# Substitutions in a helical minibinder against LutR

The target was LutR, an HTH-type transcriptional regulator from Gammaproteobacteria. Its binding site was a mostly helical surface, where aliphatic and aromatic side chains were bordered by polar and charged ones. The binder was a 64-residue minibinder that met this surface with two helices.

Target sequence: MSNIDSLTSTLQVQRVGKGDSLATTVAKQLETEISSGRIKVGDKLPTESALCGLFGVSRTVIREAITQLKSLGLVETRRGVGTTVMRSMSSESVFAYNVDPTAIKDILHILEIRMSVESAACALAAQRRSEADLVRMEQLFTEFDAALLRGELARKEDYEFHLAICQATHNPFIKQFYEQFNKNVIPRANLVNSDIDHVASDEYLKRVREEHKAILNSIQAKDAEAARDAMHQHLNRAYRRYERYNESNSFD

Starting binder sequence: NMIEEFLKVFLPRFKKVIEELERQLPADPGDSDVRDYLRALQEIYKNLKKIYERIKKENEEKKQ

Co-folded model of the target and the binder:
């Protein structure tokens, strides 16, 4: 008797709905609120009842959406406490989304520009920094480290650290360049950069921290060439990471 | 292209700053810190101009 063959021929595959389910849509919106920082690590989500009202969906849909967020490690639910945000970014799920190859090429151009400006700025900062500049950089390094420990992307803290280096050159034009470049060009790259770079493993983030520390140490020592090299290696590693991703995901 | 547009506006301004510094510098040729500062800016300008020309060429090729 071949019940296995008969069962296989009678099986009905469950039809896949068109587009995302309502639960997936809600989960993506909540994930965006978490990754943007509007709901912070450590915050409680609104209650299921409140979420139903906010999204205009059933309680079953909300519970399913929260289950998706839990499976991504973004939240945890405790009986009697509620649902708490545990991380600002799920490293595994973000790599699954489509990334526009044109936007990745823009990121590569941005990193080339940054390597040209910031490596030289870092060398200048090592020669020209005041003790107050160094104290500022140390404070910003600590804030970056703390943001990473909270599970945040630390994009603002990263920007402030690099800006402080530009300030320590004591060239207003270099500082102005970095501010305007970040304001007018990087917002597009931040959308893509956030989705790709910062879903990396804890090991990747630890390495970024070590690279920032090497930069800080070189400037503290007033070693212009070490500072240049440390900044270049930091940005070039990011460049190579995006370059490899672009090669593996190129459609042309 | 947003990067091309940014550099197109920025580079002429940056060059003017460098030219002004070059004009001021010859009066005191012994200050090595000022010379190193100016050299760093000149290197940044040269590199950015090279990147700009590459991006501009790439964007023109896309129009074909």
């Amino acid at each position: 008797m071949s019940n296995i063959d008969s069962l296989t021929s009678t099986l009905q595959v469950q039809r896949v709905g068109k587009g995302d389910s309502l639960a997936t849509t809600v989960a993506k919106q909540l994930e965006t609120e978490i990754s943007s920082g509007r709901i912070k690590v450590g915050d409680k989500l609104p209650t299921e009842s409140a979420l139903c009202g906010l999204f205009g969906v059933s309680r079953t849909v909300i519970r399913e959406a929260i289950t998706q967020l839990k499976s991504l490690g973004l939240v945890e639910t405790r009986r009697g406490v509620g649902t708490t945000v545990m991380r600002s970014m799920s490293s595994e799920s973000v790599f699954a989304y489509n990334v526009d190859p044109t936007a990745i090429k823009d990121i590569l151009h941005i990193l080339e520009i940054r390597m040209s400006v910031e490596s030289a700025a870092c060398a200048l900062a090592a020669q020209r920094r005041s003790e107050a500049d160094l104290v500022r950089m140390e404070q910003l390094f600590t804030e970056f480290d703390a943001a990473l420990l909270r599970g945040e992307l630390a994009r603002k803290e990263d920007y402030e650290f690099h800006l402080a280096i530009c300030q320590a050159t004591h060239n207003p034009f270099i500082k102005q360049f970095y501010e305007q470049f970040n304001k007018n060009v990087i917002p597009r790259a931040n959308l893509v950069n956030s989705d790709i770079d910062h879903v990396a493993s804890d090991e990747y983030l630890k390495r970024v921290r070590e690279e920032h520390k090497a930069i800080l140490n070189s400037i503290q020592a007033k070693d212009a060439e070490a500072a240049r090299d440390a900044m270049h290696q930091h940005l070039n590693r990011a460049y190579r990471r995006y370059e490899r991703y672009n090669e593996s995901n190129s459609f042309d | 292209n947003m990067i091309e547009e940014f550099l197109k506006v920025f580079l002429p301004r940056f060059k003017k700053v460098i030219e002004e510094l070059e004009r001021q510098l010859p009066a005191d040729p012994g200050d090595s810190d000022v010379r190193d500062y100016l050299r760093a800016l000149q290197e940044i300008y040269k590199n950015l101009k090279k990147i700009y020309e590459r991006i501009k060429k790439e964007n023109e090729e896309k129009k074909q």

All structures and binding effects were evaluated by computation, and none was measured.

In the starting model, the binder's first helix laid F6, F10, F14 and V17 across a patch containing target F173, F177 and F181. Its second helix placed L41, I44, L48 and I51 along the neighbouring surface around target I113, V117 and I174. Each mutant was compared with its parent, the best design at that point. Substituted positions always refer to the binder.

## Y to D at position 37

For the mutant with Y to D at position 37, the interface with the target was predicted to bind better. The tyrosine, in the second helix, had rested against target R128 and N171 and hydrogen-bonded to the latter. Aspartate kept that hydrogen bond and formed a salt bridge with R128, suggesting that a small, negative side chain suited the arginine better than an aromatic ring did. Elsewhere, binder L7 met target I113, and binder D33 gained a backbone hydrogen bond to target R128. This mutant became the parent.

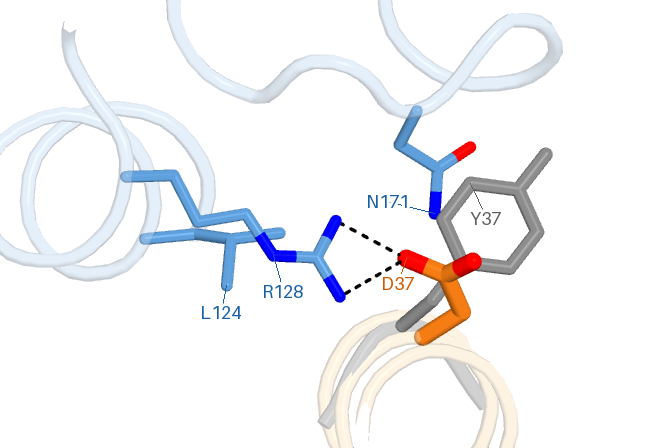
Y to D at position 37 is shown beside target L124, R128 and N171, with the old side chain gray, the new one orange and target residues blue. Dashes in these pictures mark polar contacts in a single prediction; a bond that most other predictions lack is treated as absent in the text.

## R to I at position 13 and D to R at position 33

Changing R to I at position 13 and D to R at position 33 brought a gain in predicted affinity. In the parent, binder R13 had touched target M89 and V94 and hydrogen-bonded to the backbone of S93. The pose shifted, and isoleucine lay against target S71 and F173, whose ring is a natural partner for an aliphatic group.

At position 33, arginine preserved the backbone hydrogen bond to target R128, leaned against that residue despite their like charges, and added a hydrogen bond to the backbone of target H170. Either substitution could have supplied the benefit, and both were carried forward.

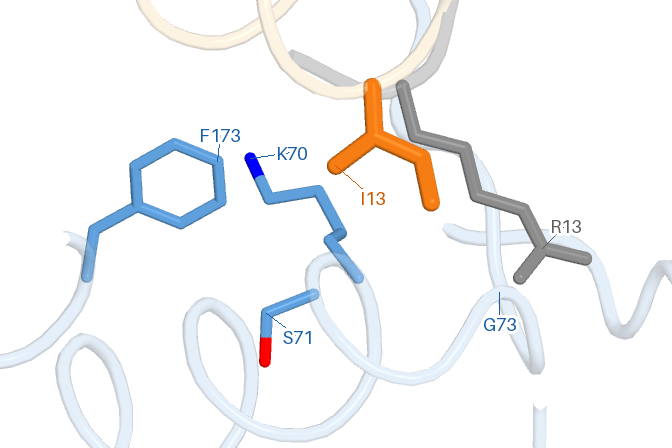
R to I at position 13 is shown with target K70, S71, G73 and F173.

## Q to G at position 24

The mutant with Q to G at position 24 was about equal to the parent in predicted binding. Neither residue made a lasting contact with the target from this part of the first helix. Glycine tends to destabilize helices, and the pose did move, but no clear penalty followed. The parent was kept.

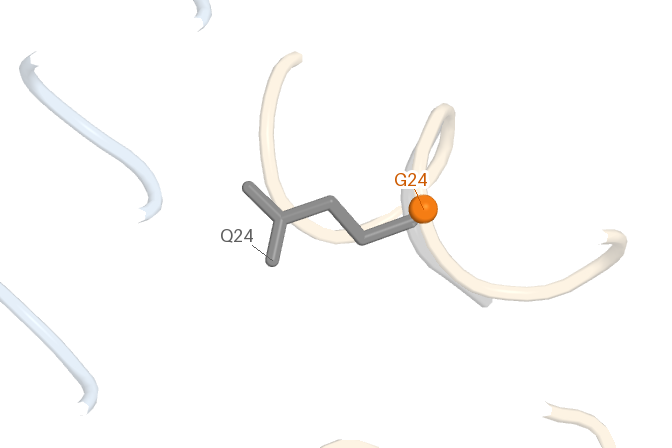
Q to G at position 24 is shown, with no target residue near enough to draw.

## M to H at position 2 and D to R at position 37

Following M to H at position 2 and D to R at position 37, the binder was predicted to bind far more weakly. Methionine had lain against target N98 and V99, whereas histidine only grazed target V185. Arginine at position 37 gave up the salt bridge to target R128 and the hydrogen bond to target N171, placing a positive charge beside R128 instead.

As the pose shifted, binder R33 lost its hydrogen bonds to target R128 and H170, and binder L41 left target F173. Charge reversal was a plausible cause, although a cost at position 2 could not be excluded. Neither substitution was retained.

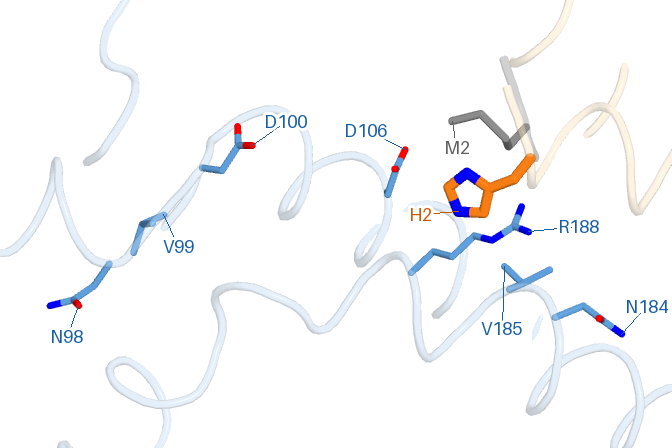
M to H at position 2 is shown among target residues including N98, V99 and V185.

## R to Y at position 33 and N to D at position 47

Modelling placed the mutant with R to Y at position 33 and N to D at position 47 level with the parent. In a shifted pose, tyrosine kept the packing and backbone hydrogen bond with target R128, but lacked the bond to target H170. Aspartate added a hydrogen bond to target S116, which asparagine had simply touched. That addition and relief from like charges may have balanced the loss. The parent stayed in place.

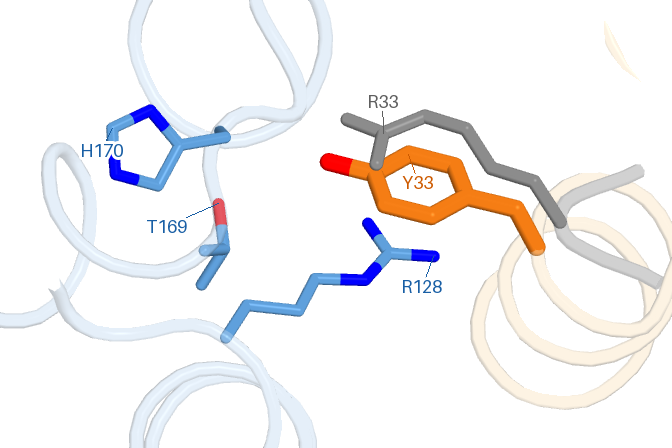
R to Y at position 33 is shown with target R128, T169 and H170.

## L to V at position 41 and N to S at position 47

With L to V at position 41 and N to S at position 47, the modelled interface bound much as before. Leucine had reached target F173 and I174, while the shorter valine reached only F173. Binder I44 picked up the contact with target I174, and serine at position 47 hydrogen-bonded to target S116. The second helix thus seemed able to redistribute its packing. The pair was not adopted.

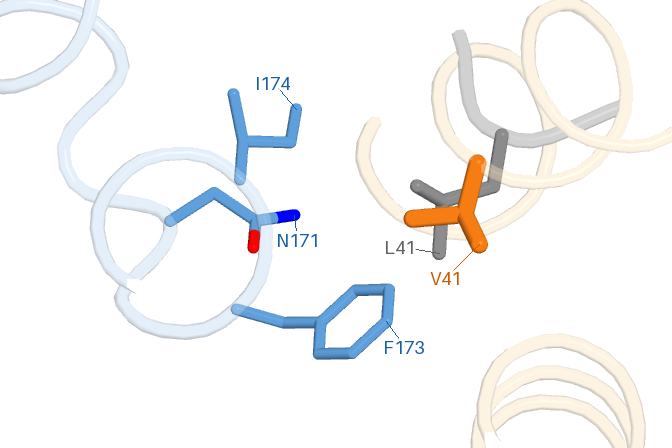
L to V at position 41 is shown with target N171, F173 and I174.

## F to Y at position 10 and F to L at position 14

Combining F to Y at position 10 with F to L at position 14 left predicted affinity about even. Tyrosine stayed against target F177 and Q180 but lost S91, while leucine kept target F173 but lost F177. The pose changed, separating binder V17 from target F173 and bringing binder I44 onto target I174. The aromatic patch apparently remained covered well enough, and the parent was unchanged.

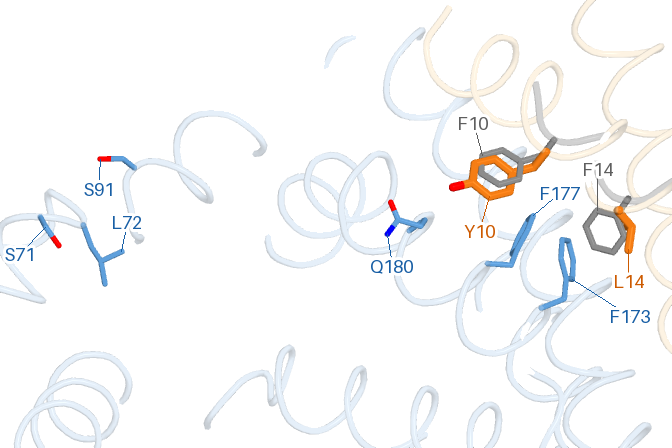
F to Y at position 10 and F to L at position 14 are shown near target S91, F173, F177 and Q180.

## V to A at position 9 and V to L at position 17

The mutant carrying V to A at position 9 and V to L at position 17 was comparable to the parent in computed binding. Binder V9 had only skimmed target G73, R87 and S91, so probably little was sacrificed when alanine made no persistent contact. Leucine at position 17 met target F173, as valine had. New contacts of binder M2 with target V185 and binder I44 with target I174 brought no evident advantage, and the mutant was set aside.

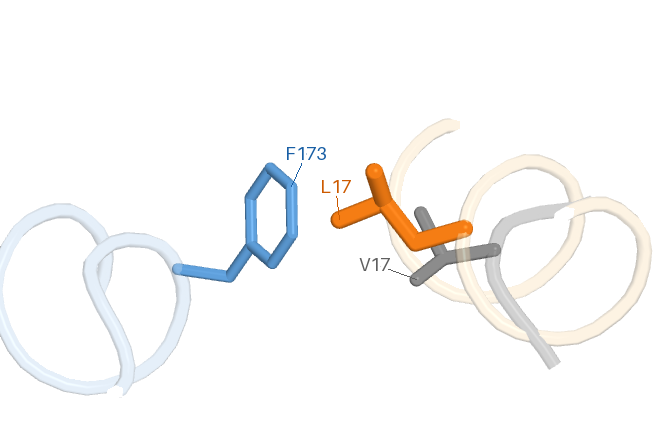
V to L at position 17 is shown beside target F173.

## E to L at position 43

After E to L at position 43, the binder was expected to bind about as strongly as before. Glutamate had touched target A120 and formed a salt bridge with target R228, which leucine scarcely reached. A salt bridge appeared between binder E58 and target K105, so either this compensated or the original pair had contributed little. Glutamate was retained.

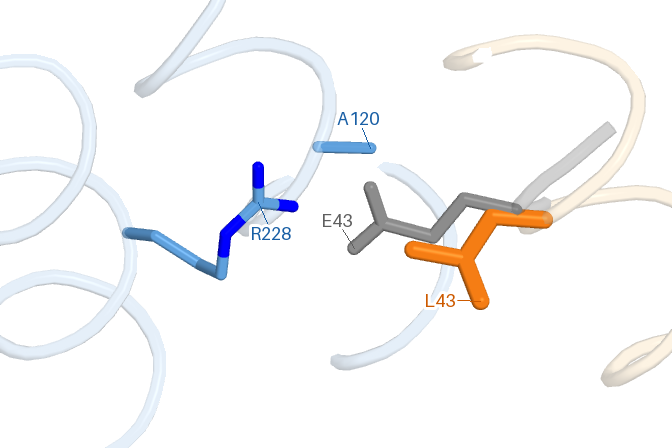
E to L at position 43 is shown with target A120 and R228.

## R to H at position 23 and I to V at position 44

The prediction for R to H at position 23 with I to V at position 44 put the mutant alongside the parent. Position 23 had no stable target partner in either form. At position 44, the smaller valine held target V117 but no longer reached A120. Binder N47 gained a hydrogen bond to target S116, while binder I13 left target F173. Modest trimming appeared tolerable, but neither substitution was kept.

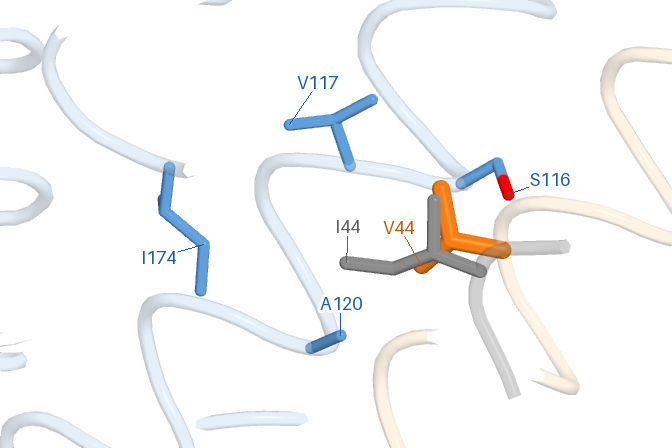
I to V at position 44 is shown with target S116, V117, A120 and I174.

## Q to L at position 24

For Q to L at position 24, the interface was predicted to bind much like the parent's. Leucine is hydrophobic and favors helices, yet it found no consistent target contact, just as glutamine and glycine had not. The position seemed to matter little to the interface, and glutamine remained.

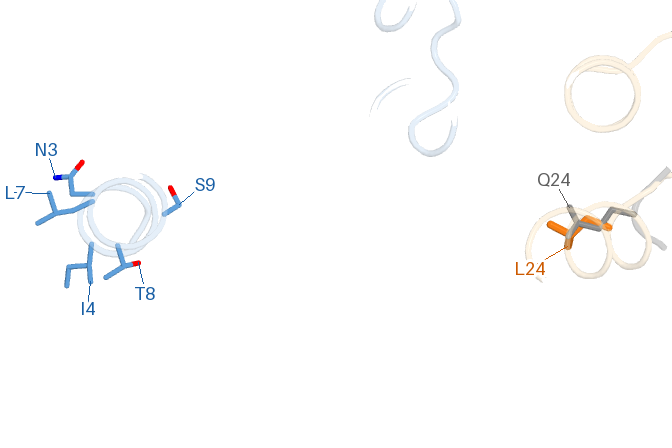
Q to L at position 24 is shown with target N3, I4, L7, T8 and S9.

## M to P at position 2 and R to H at position 33

Introducing M to P at position 2 and R to H at position 33 gave near parity in predicted affinity. Proline lost the contacts with target N98 and V99. Histidine maintained the packing and backbone hydrogen bond with target R128, though not the bond to target H170. The pose moved, and binder E58 formed a salt bridge with target K105.

The parent was kept. Since methionine appeared dispensable here, position 37 became the likelier source of the earlier large loss.

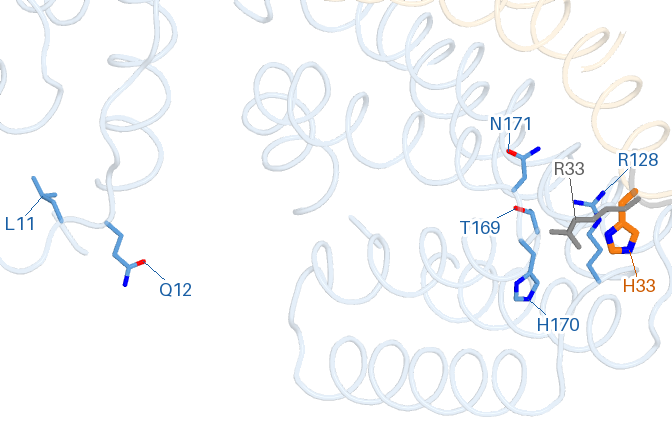
R to H at position 33 is shown among target residues including R128, H170 and N171.

## F to Y at position 14 and D to V at position 37

The mutant with F to Y at position 14 and D to V at position 37 was predicted to be a far weaker binder than the parent. Tyrosine kept target F173 but lost F177. Valine, whose side chain can form neither a salt bridge nor a hydrogen bond, merely brushed target L124, R128 and N171. Binder R33 again lost its hydrogen bonds, and binder I13 left target F173, although binder I44 gained target I174.

The substitutions were not separated, but the result suggested that removing the aspartate could be costly even without reversing its charge. Both were discarded.

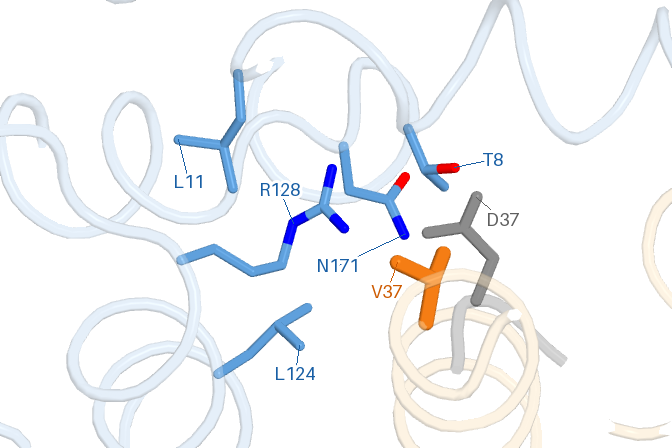
D to V at position 37 is shown with target T8, L11, L124, R128 and N171.

## E to S at position 20 and A to L at position 40

Following E to S at position 20 and A to L at position 40, modelled binding was about as strong as before. Neither residue at position 20 engaged the target steadily. Alanine at position 40 had hardly reached target A120 and L124, whereas leucine settled against both and against I174. The contacts did not explain why this fuller packing brought no gain. The parent stood.

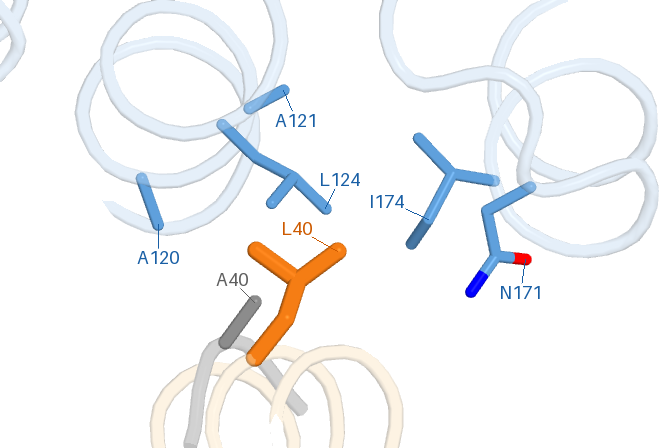
A to L at position 40 is shown with target A120, A121, L124, N171 and I174.

## F to M at position 6

Computed binding placed F to M at position 6 on a par with the parent. Phenylalanine had nestled among target F95, F177 and F181. Methionine retained F95 and F181, but both it and binder L48 were out of contact with target F177. A flexible hydrophobic chain could apparently stand in for the ring, though the substitution was not carried forward.

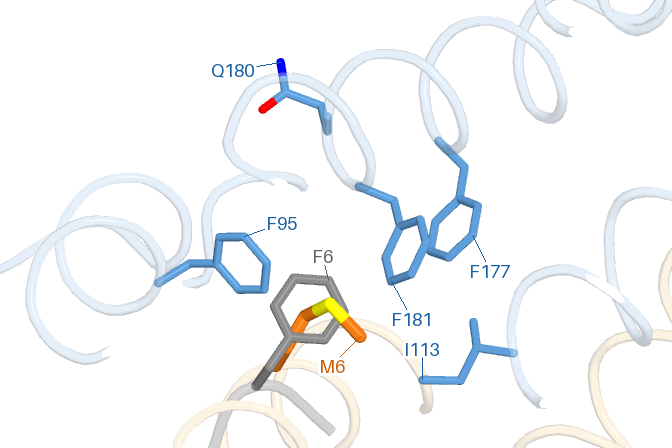
F to M at position 6 is shown with target F95, I113, F177, Q180 and F181.

## F to Q at position 10 and P to A at position 26

For the mutant with F to Q at position 10 and P to A at position 26, the interface was predicted to bind better. Phenylalanine had contacted target S91, F177 and Q180. Glutamine still lay against F177 and now hydrogen-bonded to Q180, a combination that may suit the boundary between aromatic and polar surface.

Position 26 made no regular target contact before or after, but replacing proline could have altered the backbone of the first helix. Neither substitution could be credited alone, and both entered the new parent.

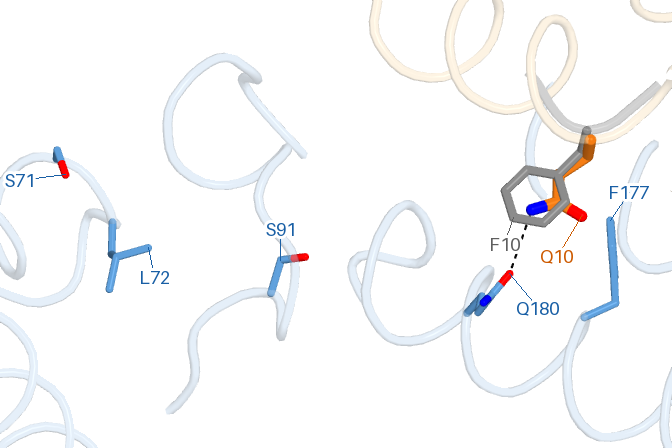
F to Q at position 10 is shown with target S71, L72, S91, F177 and Q180.

## F to L at position 14

On its own, F to L at position 14 left predicted affinity close to that of the new parent. Leucine again held target F173 without reaching F177. Binder I13 and V17 lost target F173, while binder I44 gained target I174. A ring therefore seemed unnecessary here, although the contacts did not show why thinner packing was tolerated. Phenylalanine stayed.

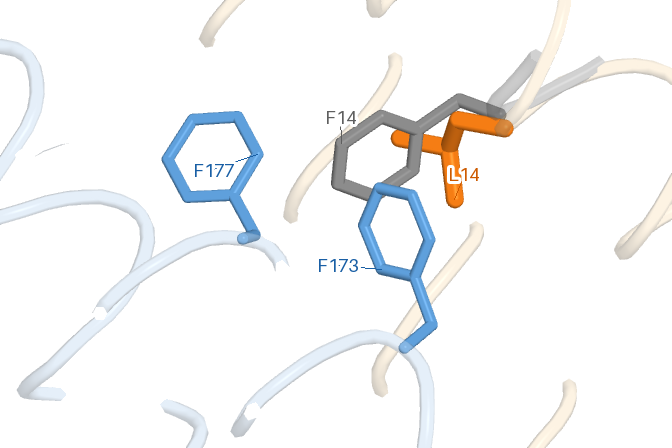
F to L at position 14 is shown with target F173 and F177.

## Q to R at position 10 and I to V at position 55

The mutant with Q to R at position 10 and I to V at position 55 differed little from the parent in predicted binding. Arginine reproduced the packing against target F177 and the hydrogen bond to target Q180, probably because it, like glutamine, has an aliphatic stem and a polar tip. Valine touched target H109 as isoleucine had. Neither substitution was adopted.

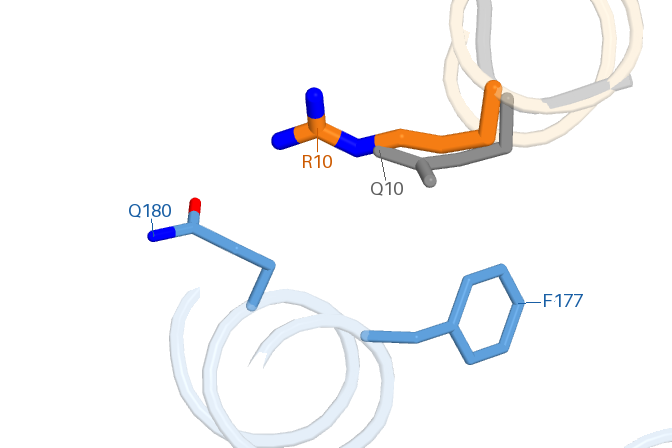
Q to R at position 10 is shown with target F177 and Q180.

## The resulting design

The best design overall carried F to Q at position 10, R to I at position 13, P to A at position 26, D to R at position 33 and Y to D at position 37. It was predicted to bind far better than the starting design, and its interface was modelled with confidence.

Final binder sequence: NMIEEFLKVQLPIFKKVIEELERQLAADPGDSRVRDDLRALQEIYKNLKKIYERIKKENEEKKQ

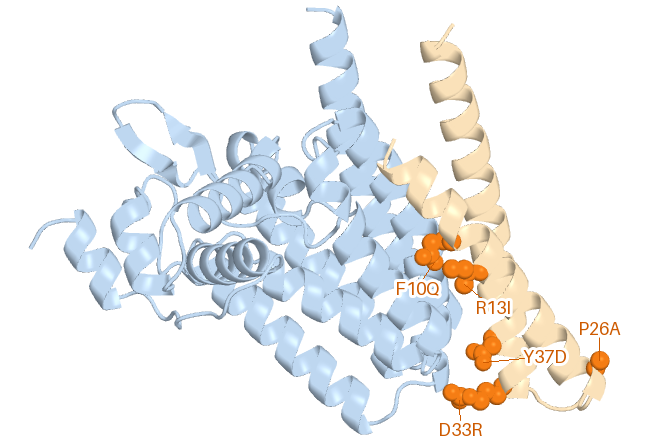
The whole final complex is shown with the target pale blue, the binder pale orange and the side chains that differ from the start as orange spheres.

## What the predictions favored against LutR

The clearest preference was for aspartate at binder position 37, paired with target R128 and N171. Nearby, position 33 kept a backbone hydrogen bond to target R128 with several side chains, and mutants bearing tyrosine or histidine there matched their arginine-bearing parent.

The predictions also favored a hydrophobic face across both helices. Binder positions 6, 13, 14 and 17 covered the patch of target F173, F177 and F181, while positions 41, 44, 48 and 51 lined the adjoining surface around target I113, V117 and I174. Conservative exchanges were generally tolerated where tried. At position 10, the leading designs had a long polar side chain that could lie against target F177 and hydrogen-bond to Q180. Binder R54 and E58 made polar contacts with target E112 and H109, respectively, but their importance was untested.

Added bulk at position 40 and changes at position 24 offered no evident advantage. What the predictions argued for avoiding was a positive or nonpolar side chain at position 37, a feature of both mutants with large losses, although each also carried a second substitution.